Student: The target is a YcfA family protein from Methanomicrobiaceae: MSNRKFQKVSSALQKKGFLKENKHHVYYTFQYNGKKTHIYTYLSHSTKEVSPKLRSKMAGQLKIGIEELDRLIDCKMSEEDLTVRYLDAGELE

The starting binder is an antibody Fv: VH: EVKLVESGGGLVKPGGSLKLSCAASGFTISDYATSWVRQTPEKRLEWVVSITNKGYAAYLDSVKGRFTVSRDNARNILYLQMTSLRSEDTAMYFCARRIKDKGGAVKGMDVWGAGTSVTVSS VL: DVLMTQTPLSLPVSLGDQASISCRSSQTLVYEDSTNRIDWFLQKPGQSPKLLIYKLSDRASGVPDRFSGSGSGTDFTLKISRVEAEDLGVYYCFQSFGLPSTFGGGTKLEIK

Structure prediction before any mutation:
Amino acid sequence: MSNRKFQKVSSALQKKGFLKENKHHVYYTFQYNGKKTHIYTYLSHSTKEVSPKLRSKMAGQLKIGIEELDRLIDCKMSEEDLTVRYLDAGELE
Amino acid sequence: EVKLVESGGGLVKPGGSLKLSCAASGFTISDYATSWVRQTPEKRLEWVVSITNKGYAAYLDSVKGRFTVSRDNARNILYLQMTSLRSEDTAMYFCARRIKDKGGAVKGMDVWGAGTSVTVSS
Amino acid sequence: DVLMTQTPLSLPVSLGDQASISCRSSQTLVYEDSTNRIDWFLQKPGQSPKLLIYKLSDRASGVPDRFSGSGSGTDFTLKISRVEAEDLGVYYCFQSFGLPSTFGGGTKLEIK
Repeated sequence: MSNRKFQKVSSALQKKGFLKENKHHVYYTFQYNGKKTHIYTYLSHSTKEVSPKLRSKMAGQLKIGIEELDRLIDCKMSEEDLTVRYLDAGELE
Repeated sequence: EVKLVESGGGLVKPGGSLKLSCAASGFTISDYATSWVRQTPEKRLEWVVSITNKGYAAYLDSVKGRFTVSRDNARNILYLQMTSLRSEDTAMYFCARRIKDKGGAVKGMDVWGAGTSVTVSS
Repeated sequence: DVLMTQTPLSLPVSLGDQASISCRSSQTLVYEDSTNRIDWFLQKPGQSPKLLIYKLSDRASGVPDRFSGSGSGTDFTLKISRVEAEDLGVYYCFQSFGLPSTFGGGTKLEIK
């Protein structure tokens, strides 16, 4: 697996239902029924490239597999797919 | 008795369409998540689509845009509308009820129908 | 996709034997809790699959206690302590941790 550009990862998460918040880190929090959930990840403001190791950490924080995260980044997994994934896992009510 | 009965299978040419039905009895279909699972002639099982009790659906990539799952809650029936059928869609199609554990996570497929056969051939 | 690799493809047994069927996932199916989303199904000839084990080790209703599931990480096992004639057929493991949900290739339990 190769590095991914920060802008691609950031844009993909926002397109898939994550709210971006610029705090001491850049936070991405999944929203469901218009409200923030407990499911989030973050990146350093200085991040330009997202390595496979960093994507593995992000996948863990997002409670999905690394292949699923890469599918989200590549637009092969929709926000609805992710919602089903989280409902099936019992992460959402 | 809790039961699922599939119907609507048949022989169709590539590019054709079929609509499968899954009639539920003994339980309310909209109280559960439901999946379509297919079995190829080589006996390989393949998950096709799940619809949650709340109506959200997720599809196998190879069927996205071609297959649509839906429910008629008044009639207690689940449907699978299939379009642009291909030879690799040839399979026995099962519907299966999914139940949740006490923590809300979906736990397996506890009720299966007997299946309906779909053959896509020139 | 999470690949589920079952071994063996065929398992010949004598009645009364212990049988052990292995399933390996291409990635870990546990991340923050101890929940494993591995299910096991038995498909007898001419029938649809029937749930045996869900959530790694929980037996479905009506499944005798000679069936047990176990495992961790990427390695999962279904054991049958004393094989009976009604146990013959094809066993499938299944993961519902990630999308797409995926089945193993199957293990045929058959008489020697």

Where do they meet?

Tutor: On a largely helical patch of the target, around Glu80 to Ala89 and Glu67 to Arg71. H: and L: mark the antibody's heavy and light chains, target residues have no prefix, and numbering runs sequentially along each chain. CDR-H2 covers Val84 and Leu87, CDR-H3 meets Asp88, and CDR-L3 lies against Glu68 and Arg85. All structures and binding outcomes here are computational estimates, and none has been measured.

Student: What does H:Gly104Ala do?

Tutor: It ranks far worse than the start. This CDR-H3 glycine only grazes Leu87 and Gly90, yet with alanine the antibody has no reliable placement on the target. Such faint contacts don't explain the loss.

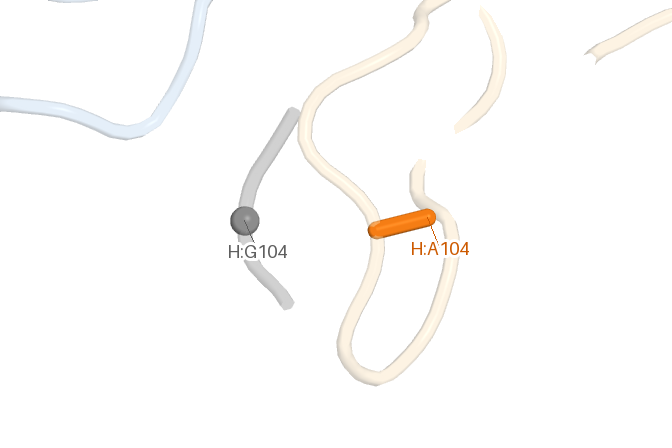
H:Gly104Ala is overlaid on the earlier pose, old side chain gray and new orange, with no target residue (blue in other close-ups) near enough to draw. Each close-up shows one of several predicted models, with close polar atoms joined by dashes; only those that persist from model to model count as bonds in the text.

Student: And H:Gly104Tyr?

Tutor: Predicted binding is greatly reduced here too, and no convincing complex emerges. The loop may be sensitive to change in this starting design, though that is only an inference. The start remains the running best.

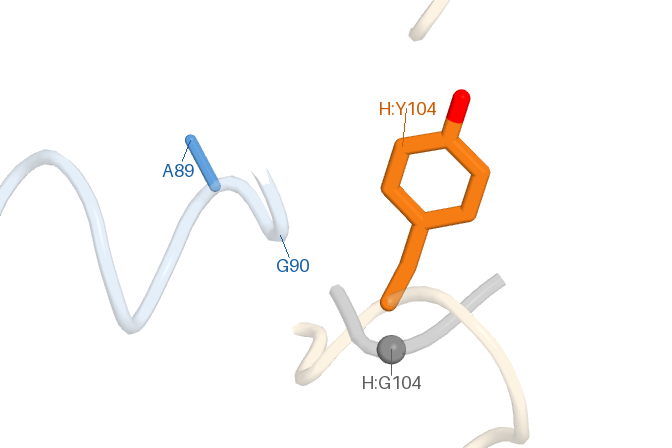
H:Gly104Tyr is overlaid on the earlier pose beside target Ala89 and Gly90.

Student: How does L:Gly98Tyr fare?

Tutor: It is predicted to strengthen binding and becomes the running best. The CDR-L3 glycine hardly reaches Glu68 and Arg85, whereas tyrosine rests against Gly65 and Glu68. Target Gly65 has no side chain, so it probably leaves room for a flat ring to lie close.

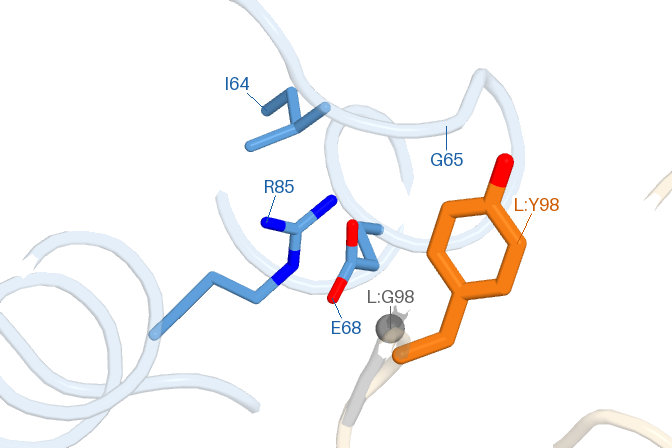
L:Gly98Tyr is shown with target Ile64, Gly65, Glu68 and Arg85.

Student: What about H:Gly55Arg?

Tutor: Predicted binding is essentially unchanged, so glycine stays. Arginine could in principle pair with the acidic Glu80, but from this CDR-H2 position it only brushes that residue, as glycine does. A nearby opposite charge doesn't guarantee a salt bridge.

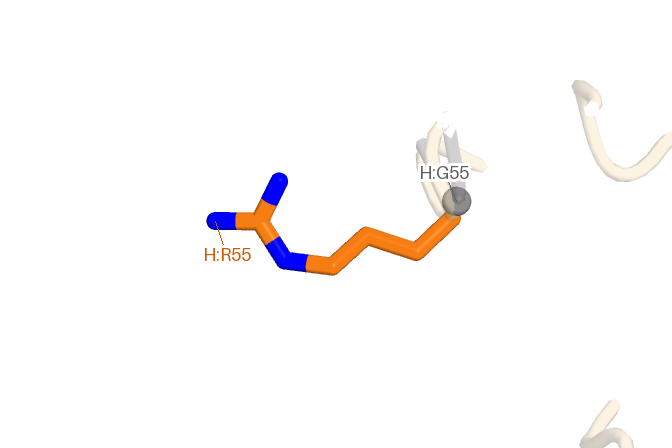
H:Gly55Arg is shown with no target residue near enough to draw.

Student: What happens with L:Phe97His?

Tutor: The design underperforms the running best badly in silico and is dropped. In CDR-L3, phenylalanine lies against Arg85 and hydrogen-bonds to it through its own backbone. With histidine, the binding arrangement becomes uncertain. A more polar ring may suit this spot poorly.

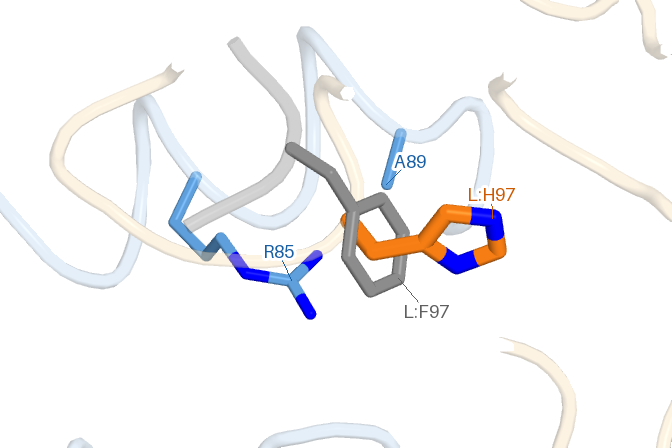
L:Phe97His appears beside target Arg85 and Ala89.

Student: And H:Tyr56Val?

Tutor: It ranks far worse, so tyrosine is kept. This CDR-H2 ring spreads across the target's Tyr32, Glu80, Thr83 and Leu87, while the valine design gives no dependable complex. A short, branched side chain probably cannot span that surface.

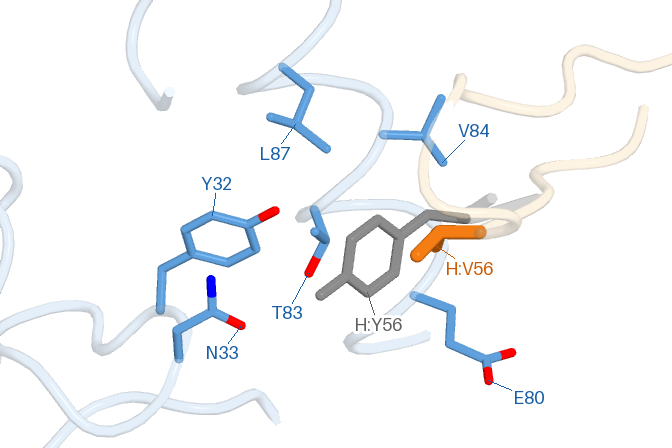
H:Tyr56Val is shown among target Tyr32, Asn33, Glu80, Thr83, Val84 and Leu87.

Student: What comes of L:Tyr31Arg?

Tutor: The modelled interaction gets much weaker, and the running best stands. The CDR-L1 tyrosine leans on Lys63 and Glu91 and hydrogen-bonds to the latter. Arginine might pair with Glu91, but it removes the ring and brings positive charge near Lys63. Either could matter, but the new complex is too uncertain to tell.

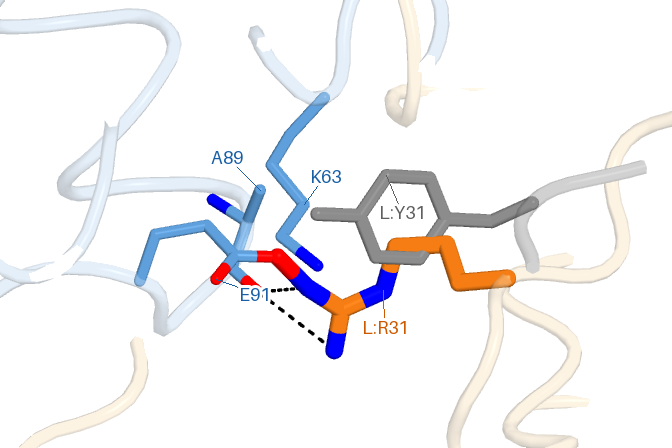
L:Tyr31Arg appears with target Lys63, Ala89 and Glu91.

Student: How about H:Ala58Leu?

Tutor: That substitution is predicted to weaken binding sharply and is discarded. Alanine's methyl group, in CDR-H2, sits against Asp81 and Val84, and with leucine the antibody finds no clear fit. The space is probably too tight for the larger side chain.

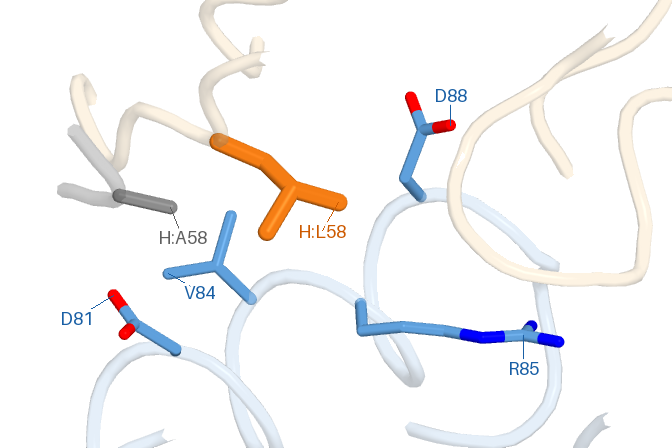
H:Ala58Leu is shown with target Asp81, Val84, Arg85 and Asp88.

Student: What do H:Thr52Ser and H:Arg98Ala do together?

Tutor: The design ranks far worse, and neither is carried forward. In the running best, the CDR-H2 threonine contacts Val84 and Leu87, and the CDR-H3 arginine forms a salt bridge with Asp88. The pair removes a methyl group and a positive charge, leaving no trustworthy pose. Either loss, or both, could be responsible.

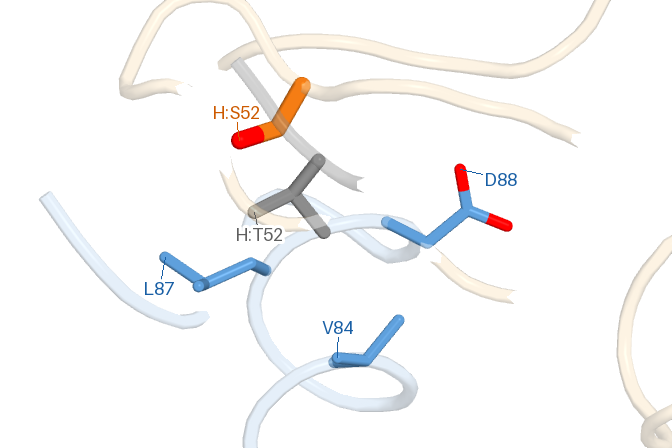
H:Thr52Ser is shown with target Val84, Leu87 and Asp88.

Student: And H:Asn53Asp?

Tutor: Predicted binding is improved, making this the running best. Neither asparagine nor aspartate keeps a consistent contact with the target from this CDR-H2 position, so the contacts don't explain the gain.

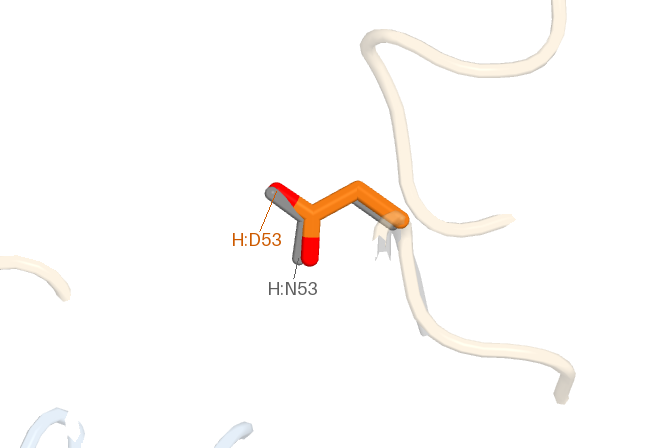
H:Asn53Asp appears with no target residue close enough to draw.

Student: What does L:Gln27Tyr do?

Tutor: It ranks about level, and glutamine stays. The CDR-L1 glutamine touches Glu67 and hydrogen-bonds to it, whereas tyrosine merely skims Ile66. That bond seems to add little, perhaps because water can satisfy the same polar groups.

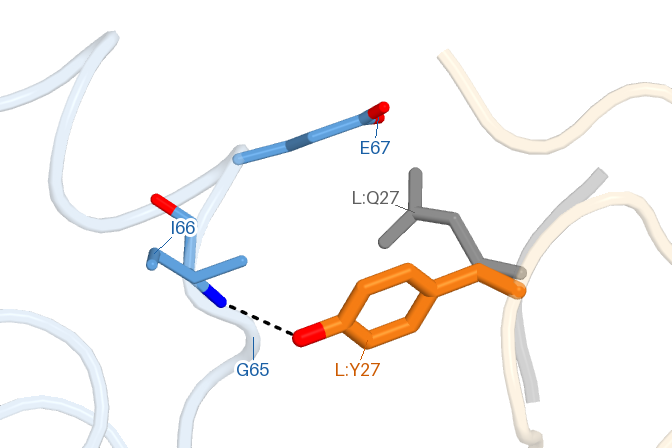
L:Gln27Tyr is shown near target Gly65, Ile66 and Glu67.

Student: How does L:Glu32Tyr fare?

Tutor: It outperforms the running best in silico and replaces it. This CDR-L1 position trades a salt bridge with Lys63 for packing against the same residue. Its neighbour L:Tyr31 also loses contact with Lys63 and gains one with Ala89. Lysine's long hydrocarbon stem can support a ring, which may be worth more here than the charge pair.

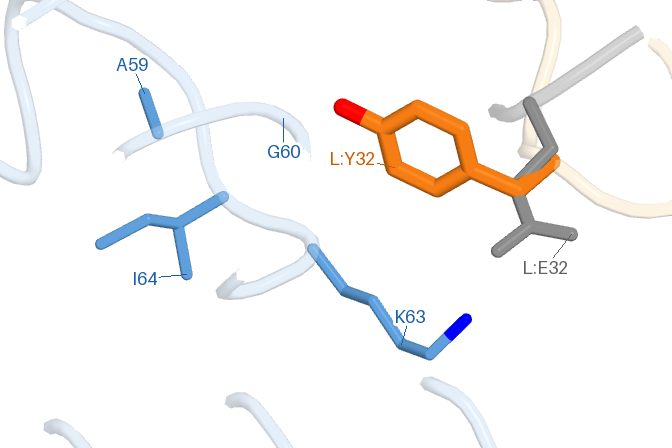
L:Glu32Tyr appears with target Ala59, Gly60, Lys63 and Ile64.

Student: What about H:Lys54Arg with H:Lys107Trp?

Tutor: The modelled interaction gets stronger, and both join the running best. In CDR-H2, arginine keeps lysine's contact with Leu87 and adds hydrogen bonds to target Tyr32 and the backbone of Glu93, as suits a group that can donate in several directions. At H:107 in CDR-H3, neither side chain steadily touches the target. Arginine makes the visible change, but without separate designs neither substitution can take the credit.

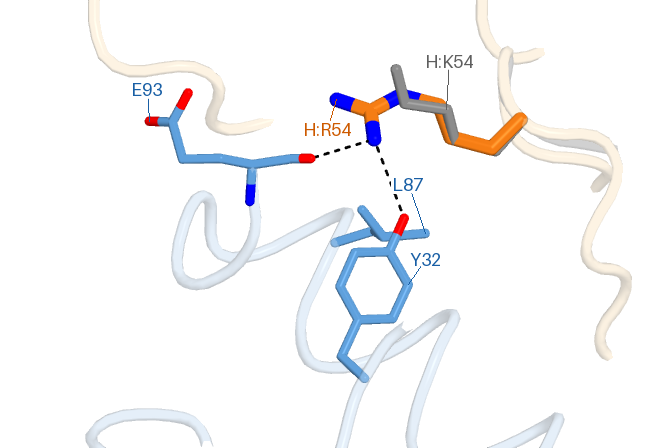
H:Lys54Arg is shown with target Tyr32, Leu87 and Glu93.

Student: What happens with H:Gly104Leu?

Tutor: Predicted binding is about the same, so glycine is retained. Where glycine skims Leu87, Asp88 and Gly90, leucine settles against Gly90 and Glu93, and L:Arg37 gains a hydrogen bond to the backbone of Ala89, all for no net benefit. Size alone therefore cannot explain the alanine and tyrosine results. Those were made in the starting design, and the intervening substitutions may alter what the loop tolerates.

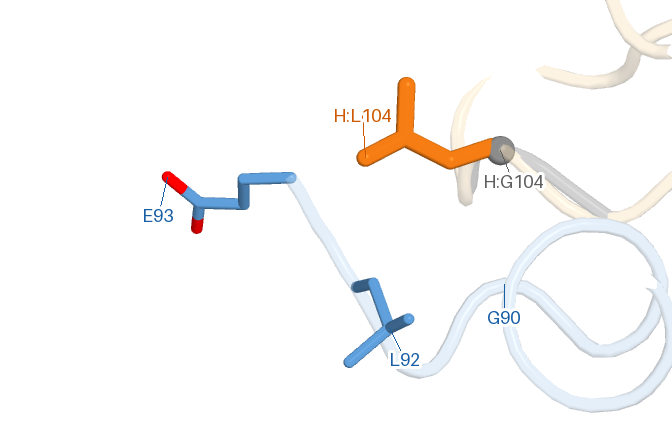
H:Gly104Leu appears beside target Gly90, Leu92 and Glu93.

Student: And L:Phe97Leu?

Tutor: It roughly ties with the running best, which keeps phenylalanine. Leucine preserves the backbone hydrogen bond to Arg85 but loses the packing against it. Taken with histidine, this suggests that nonpolar character matters more here than a ring.

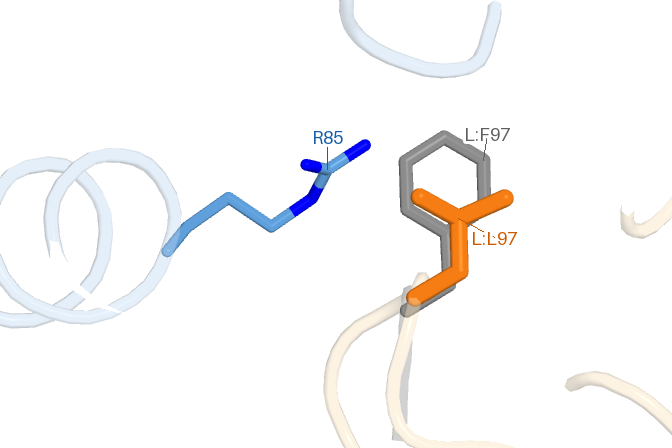
L:Phe97Leu is shown with target Arg85.

Student: Which design is best overall?

Tutor: The one carrying H:Asn53Asp, H:Lys54Arg, H:Lys107Trp, L:Glu32Tyr and L:Gly98Tyr. It ranks far better than the start, with a confidently predicted interface. Its sequence is: VH: EVKLVESGGGLVKPGGSLKLSCAASGFTISDYATSWVRQTPEKRLEWVVSITDRGYAAYLDSVKGRFTVSRDNARNILYLQMTSLRSEDTAMYFCARRIKDKGGAVWGMDVWGAGTSVTVSS VL: DVLMTQTPLSLPVSLGDQASISCRSSQTLVYYDSTNRIDWFLQKPGQSPKLLIYKLSDRASGVPDRFSGSGSGTDFTLKISRVEAEDLGVYYCFQSFYLPSTFGGGTKLEIK

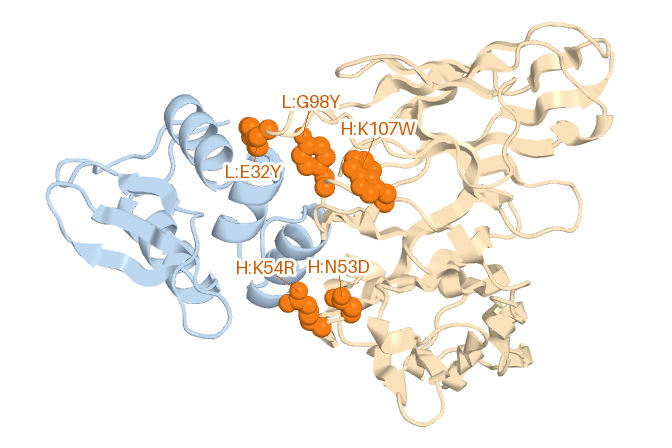
The whole final complex has the target in pale blue, the binder in pale orange and the side chains that differ from the start as orange spheres.

Student: So what does this target want from a binder?

Tutor: The predictions favor a close fit along the helix from Glu80 to Asp88, with a broad aromatic at H:56 and a small side chain at H:58. The best design also has H:Thr52 over Val84 and Leu87, and H:Arg54 reaching target Tyr32 and Glu93. Backbone hydrogen bonds from H:Ala57, H:Val106 and L:Leu99 persist, as do salt bridges from H:Asp61 to Arg71 and H:Lys64 to Asp81, though no substitution tests them.

On the light chain, the predictions favor tyrosines at L:31 by Glu91, L:32 by Lys63 and L:98 by Gly65 and Glu68, plus a nonpolar residue at L:97 by Arg85. They also prefer aspartate at H:53, for unclear reasons.

They argue against shrinking H:56, enlarging H:58, placing arginine at L:31 or histidine at L:97, and trimming H:Thr52 and H:Arg98 together. Replacing H:Gly104 brings no predicted gain and can cost a great deal.